The target is the CRISPR-associated endoribonuclease Cas2 from a Thermoprotei archaeon: MRVVVVFDIPVGYDWLRDELRERLKDFGGVFLQRSVYEIECDWSVFEKLLRVVESVLRKGAGRVDFIFPCGKCYSGIRVIGGELD

The starting design is a 78-residue minibinder: NPAGEPLEIVIRVSVPPGGRELRPSVYFYPASAWRRLRRAMLRIDEDDSLSEDEKTRRDSAAIDFAFARWARLLEERQ

Structure prediction before any mutation:
Amino acid sequence: MRVVVVFDIPVGYDWLRDELRERLKDFGGVFLQRSVYEIECDWSVFEKLLRVVESVLRKGAGRVDFIFPCGKCYSGIRVIGGELD
Amino acid sequence: NPAGEPLEIVIRVSVPPGGRELRPSVYFYPASAWRRLRRAMLRIDEDDSLSEDEKTRRDSAAIDFAFARWARLLEERQ
């Protein structure tokens, strides 16, 4: 499945932004534009990506939005601390 | 989806300054709204008069505005 990743890391957290970019690239992330990457992955890889992104954000602050091009993409998507059904 | 547009699922993961608990959220977002946000972010990036910090602040504001609007629409369900 294709996931678009938009990140928003506050001013003063450049080291965190750099780490996040490296982690996105580790998962096969492709640069689209400033603060926007695209990743082709399956559900199990996506779940790992979510855990890694959580780990990165906890070192500081920020938010990451995962946008799925299909509004009816239903393949076990989960949120940290919640569930998307 | 009143216009019949495809809706995109958005999963948000956020940690506020100060290291508080993660706040996951789910949004349903029209594809046209996402394209509009993406274009706005690109225009900010292309503005050579803005510093990197200013671009970051402008991006945050654009994202906040877009998602606050859609979050409100989701809350207005009948």
């Amino acid at each position: 499945m294709r996931v678009v990743v938009v990140f928003d890391i506050p001013v003063g957290y450049d080291w965190l932004r750099d780490e996040l970019r490296e982690r996105l690239k580790d998962f096969g992330g492709v640069f689209l534009q400033r603060s926007v990457y695209e990743i082709e992955c399956d559900w199990s890889v996506f779940e790992k990506l979510l855990r890694v992104v959580e780990s990165v954000l906890r070192k500081g602050a920020g938010r990451v939005d995962f946008i799925f091009p299909c509004g009816k993409c239903y393949s076990g998507i989960r949120v940290i601390g919640g569930e998307l059904d | 989806n009143p216009a019949g547009e495809p809706l995109e699922i958005v999963i948000r993961v956020s940690v506020p300054p100060g290291g508080r608990e993660l706040r996951p959220s789910v949004y349903f977002y029209p594809a046209s709204a996402w394209r509009r946000l993406r274009r706005a972010m690109l225009r900010i990036d292309e503005d050579d008069s803005l510093s990197e910090d200013e671009k970051t602040r402008r991006d945050s504001a654009a994202i906040d505005f877009a998602f606050a609007r859609w979050a409100r629409l989701l809350e207005e369900r009948q």

The binder's first strand pairs with the target strand running from G62 to F68, while two binder helices meet target V6, D8, Q33, R34 and R63. Structures and outcomes alike are computed, and none is confirmed by experiment. Each mutant builds on the current lead, initially the starting design, and residues are the binder's unless marked as target.

## Mutant 1

Q: Does L42N/K55Q leave binding unchanged?

A: No, predicted binding drops sharply. Helical L42 and K55 originally rest against target Q33 and R34, respectively. The mutant cannot be placed reliably, so its contacts offer no explanation.

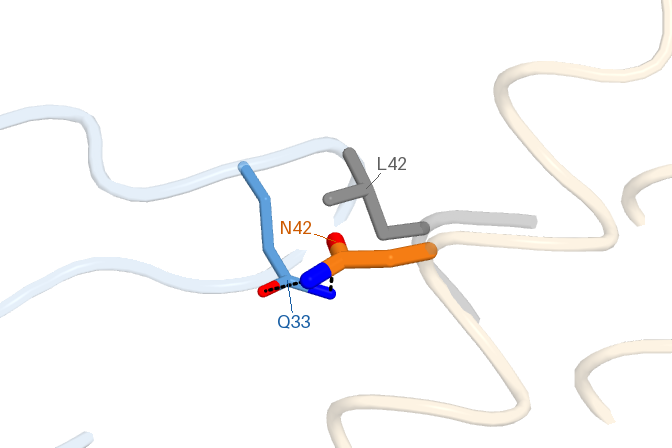
L42N beside target Q33, with the old side chain gray, the new one orange and the target blue. Each close-up shows one of several predicted models, with close polar atoms joined by dashes; only those that persist from model to model count as bonds in the text.

## Mutant 2

Q: If the current lead acquires I9V/D45Q, which way does binding move?

A: Probably nowhere, by the prediction, so neither change is kept. The smaller V9 preserves the strand's backbone hydrogen bond to target F68 but loses target L84. In the first helix, Q45 adds a hydrogen bond to target R34's backbone.

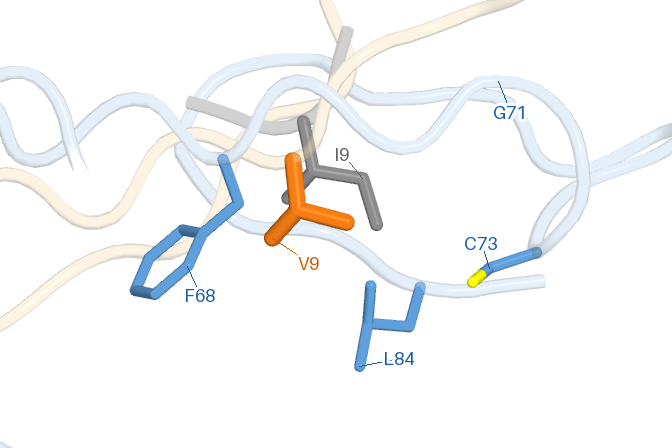
I9V with target F68 and L84.

## Mutant 3

Q: What's the binding outcome of L22I/R57Y?

A: No meaningful shift is predicted, and the lead stays. Loop residue 22 still touches target E54 and R58, and helical residue 57 still touches target V11.

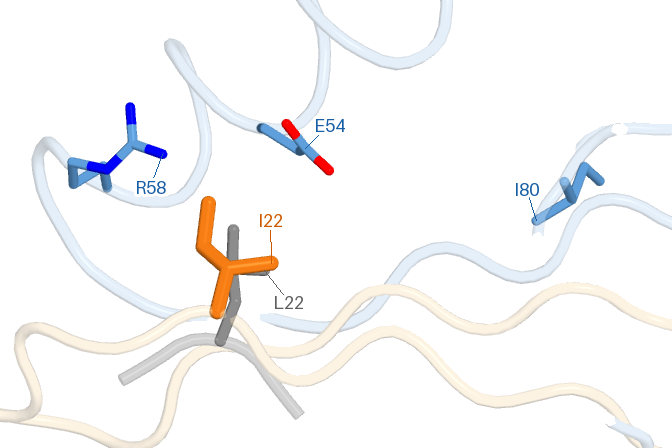
L22I near target E54 and R58.

## Mutant 4

Q: Does P24R leave binding as it is?

A: No, predicted binding rises greatly, making this the current lead. On the second strand, P24 has no lasting target contact, whereas the long, positive R24 forms a salt bridge with target E54. I9 and F28 also gain contacts with target I77 and Y74, so replacing proline may help the strands settle.

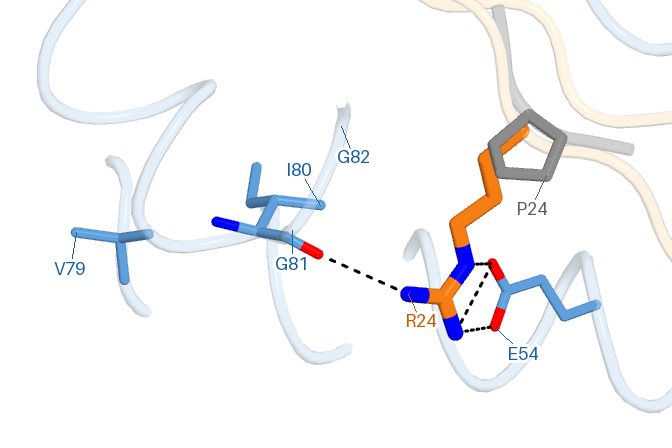
P24R with target E54, I80 and G81.

## Mutant 5

Q: Suppose the lead acquires I9P/F28M: where does binding go?

A: Upward, the prediction says, and both changes carry forward. P9 retains the backbone bond to target F68 and trades target C73 for Y74, which M28 touches as F28 did. R24 gains packing against target L50 and G81, and V26 against target G81. A snugger fit seems plausible, though neither change can be credited alone.

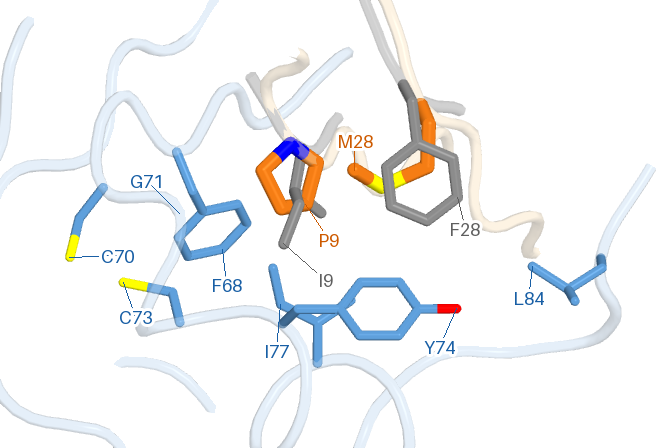
I9P/F28M among target F68, C73, Y74 and I77.

## Mutant 6

Q: What does R38V/S60T do to binding?

A: A large predicted reduction rules it out. In the first helix, V38 loses arginine's packing and its backbone hydrogen bond to target Q33. In the second, T60 keeps serine's hydrogen bond to target D8 and adds packing there. V26 also loses its backbone pairing with target E83.

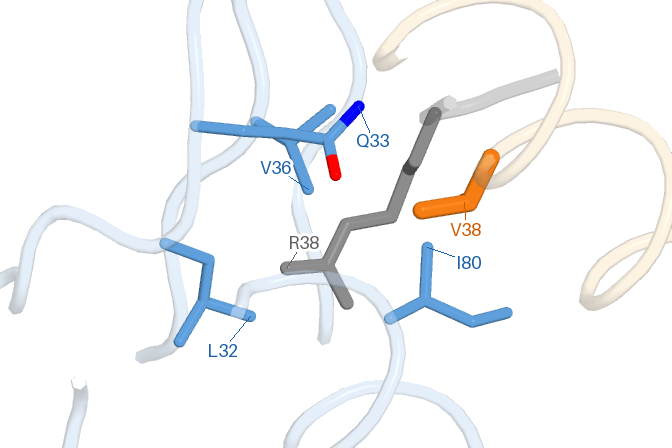
R38V near target Q33, V36 and I80.

## Mutant 7

Q: Is binding unchanged by P9S/M41R?

A: No, modelled binding falls steeply, so the lead stands. S9 keeps its backbone bond but stops packing against target F68 and Y74. Helical M41 rests on target V6, which R41 only grazes. Both put polar groups beside hydrophobic surfaces, a likely cost.

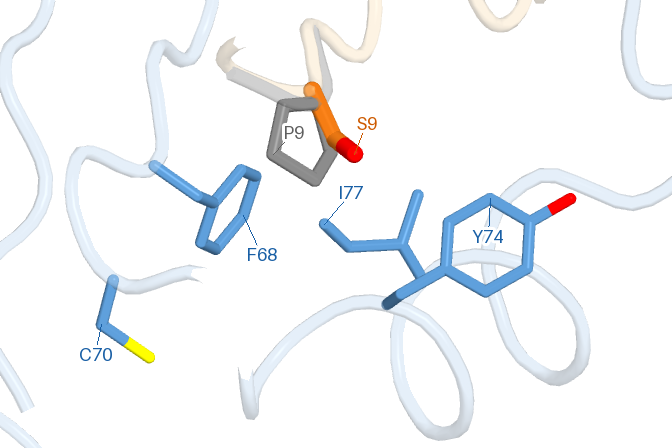
P9S with target F68, Y74 and I77.

## Mutant 8

Q: If the lead takes on E52D/K55Y, which way does binding move?

A: Far downward in the prediction, and the pair is dropped. In the lead's second helix, E52 forms a salt bridge with target R34 and K55 lies against it. The mutant's placement is too uncertain to show what replaces them.

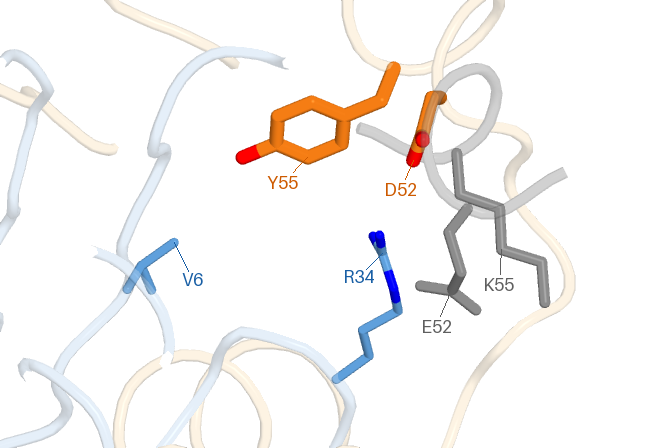
E52D/K55Y overlaid on the lead's pose, near target V6 and R34.

## Mutant 9

Q: What's the binding outcome of V13H/R23L?

A: A predicted reduction, so neither is kept. H13 preserves strand pairing with target V64 but swaps valine's packing on target E54, L57 and V64 for target L50. Position 23 makes no lasting contact either way, suggesting that the bulkier, more polar histidine fits poorly.

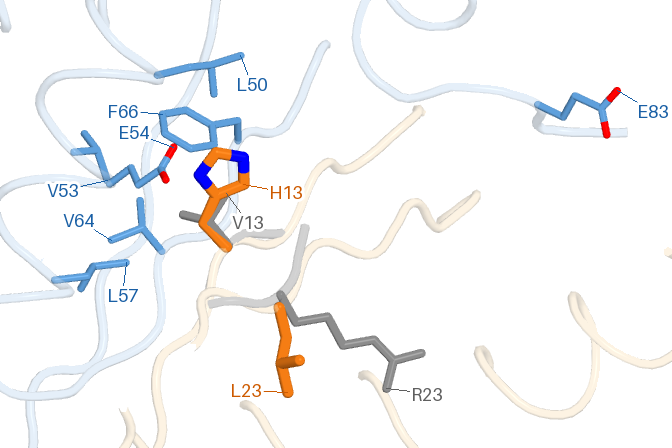
V13H/R23L with target L50, E54, L57 and V64.

## Mutant 10

Q: Does V13A leave binding unchanged?

A: Yes, predicted binding is about level, and V13 stays. Alanine gives up valine's packing but keeps the backbone bond to target V64. L22 now reaches target L57, perhaps compensating.

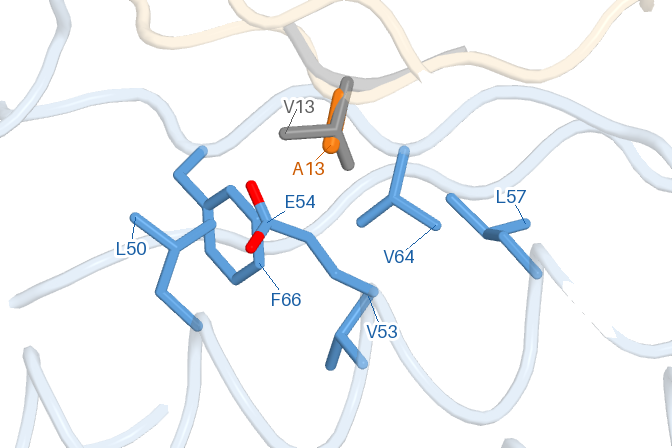
V13A near target E54, L57 and V64.

## Mutant 11

Q: Should the lead acquire V10N/M41Q, where does binding head?

A: Downward, as modelled, so the lead holds. Strand residue N10 still touches target I67 but loses target D65. Q41 exchanges packing on target V6 for hydrogen bonds to target Q33 and R34, while R38 and L42 lose contacts with target Q33. New hydrogen bonds apparently need not repay lost packing.

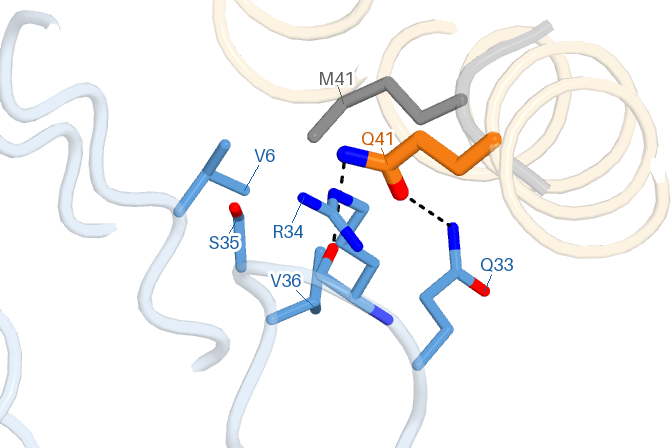
M41Q with target V6, Q33 and R34.

## Mutant 12

Q: How does binding fare with R12G/E52M?

A: It weakens in the prediction, and the pair is discarded. Glycine removes the first strand's salt bridge to target D65. M52 still touches target R34, but without glutamate's salt bridge or the backbone hydrogen bond. Either lost charge pair could matter.

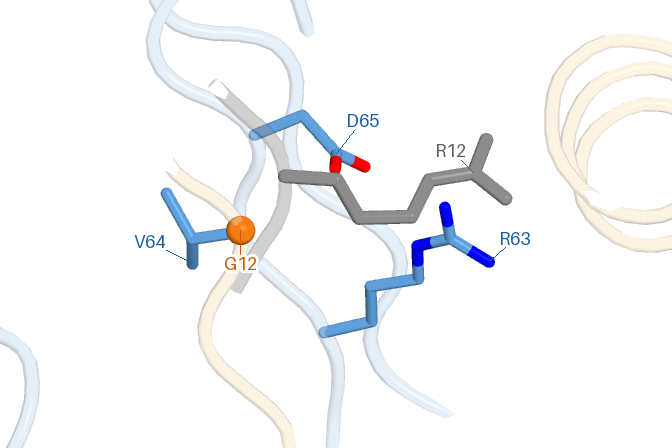
R12G beside target R63, V64 and D65.

## Mutant 13

Q: Does binding stay put with V15G/D64I?

A: No, computed binding goes down, leaving the lead in place. G15 keeps strand pairing with target G62 but has no side chain to cover target L57 and A61. In the second helix, uncharged I64 forfeits the salt bridge to target R63. Both losses may contribute.

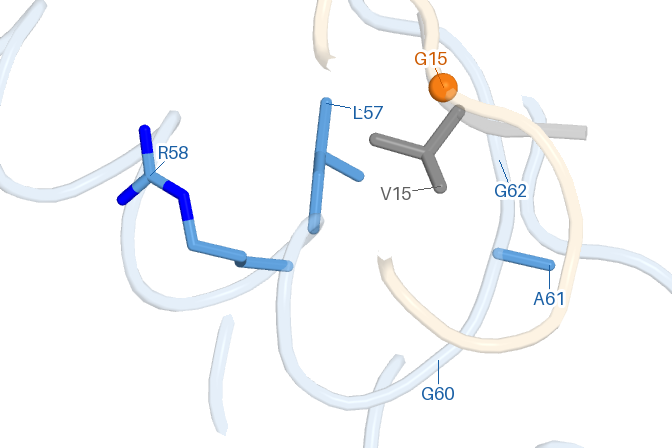
V15G with target L57, A61 and G62.

## Mutant 14

Q: If the lead acquires P9V/E52Q, which direction does binding take?

A: Downward is the prediction, so neither is adopted. V9 retains the backbone bond and target Y74 contact but sheds packing on target F68 and I77. Q52 replaces the salt bridge to target R34 with a hydrogen bond, possibly a poorer match for that positive charge.

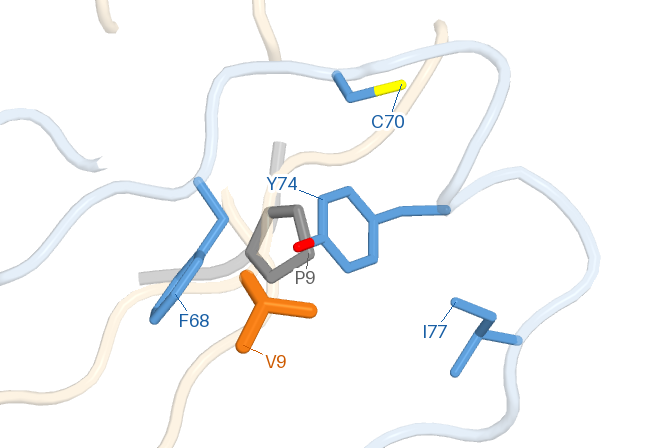
P9V among target F68, Y74 and I77.

## Mutant 15

Q: What's the binding outcome of Y27L?

A: No appreciable shift is expected, and Y27 stays. The second strand loses tyrosine's contact with target D85 and V26's backbone bond to target E83, suggesting both are dispensable.

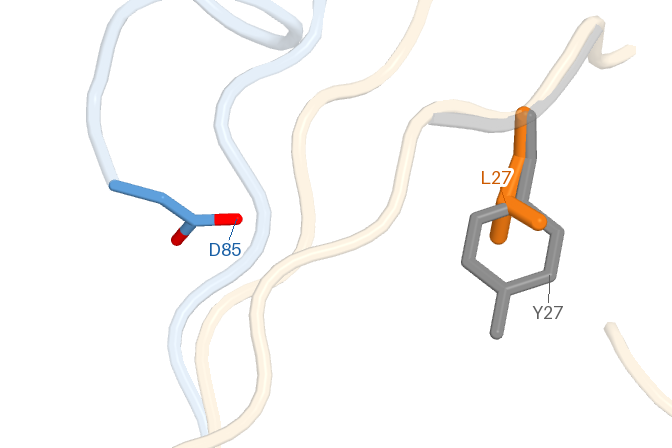
Y27L beside target D85.

## Mutant 16

Q: Does E8K/R38V leave binding unchanged?

A: Yes, roughly, as predicted here, so the lead remains. On the first strand, K8 adds a hydrogen bond to target P69's backbone. This time V38 keeps its backbone bond to target Q33 and leans on target V36. That casts suspicion on S60T in mutant 6, although K8 could be masking a cost.

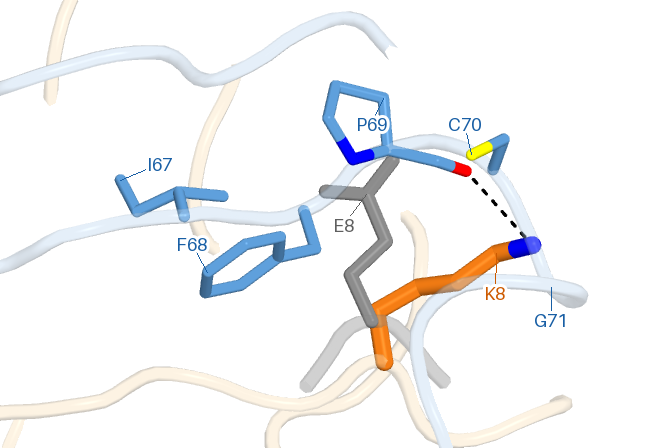
E8K near target I67, F68 and P69.

## Mutant 17

Q: Suppose the lead acquires E8Y/L42R: which way does binding move?

A: Upward, by the prediction, and both changes are kept. Where E8 touches only target P69, the broad ring of Y8 spans target I67, F68 and P69. R42 preserves leucine's packing on target Q33 and adds a hydrogen bond. Elsewhere, L74 and R77 gain contacts with target Y74 and G82. Either change could drive the gain.

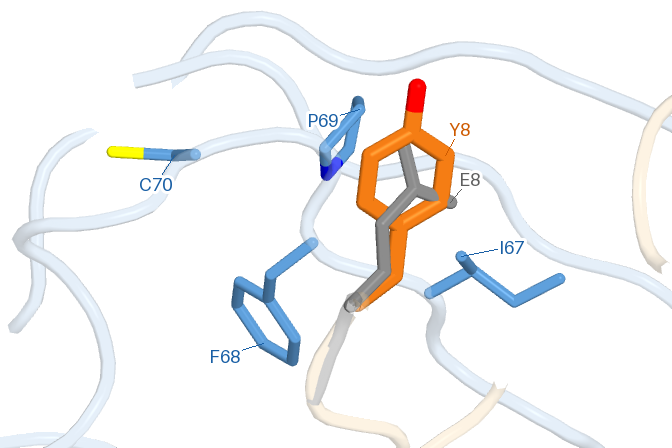
E8Y with target I67, F68 and P69.

## What this target wants

The best design, predicted to bind far better than the start, carries E8Y/I9P/P24R/F28M/L42R: NPAGEPLYPVIRVSVPPGGRELRRSVYMYPASAWRRLRRAMRRIDEDDSLSEDEKTRRDSAAIDFAFARWARLLEERQ

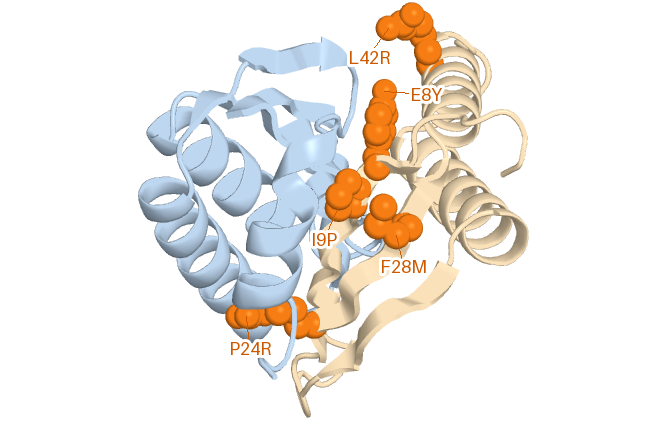
The whole final complex, with the target pale blue, the binder pale orange and side chains that differ from the start as orange spheres.

The predictions favor a first strand paired with target G62, V64, F66 and F68, bearing nonpolar side chains at binder positions 9, 11, 13 and 15. Proline suits position 9, and position 13 accepts valine or alanine. The clearest single gain is arginine at 24, opposite target E54. P9 with M28, and aromatic Y8 with hydrogen-bonding R42, are supported only as pairs.

They also favor hydrophobic M41 against target V6, and matched charges: R12 with target D65, E52 with target R34, and D64 with target R63. Avoid polar replacements at 41, histidine at 13, glycine in the first strand, and disturbing E52, K55 or possibly S60, bearing in mind that these cautions are all inferred from paired changes.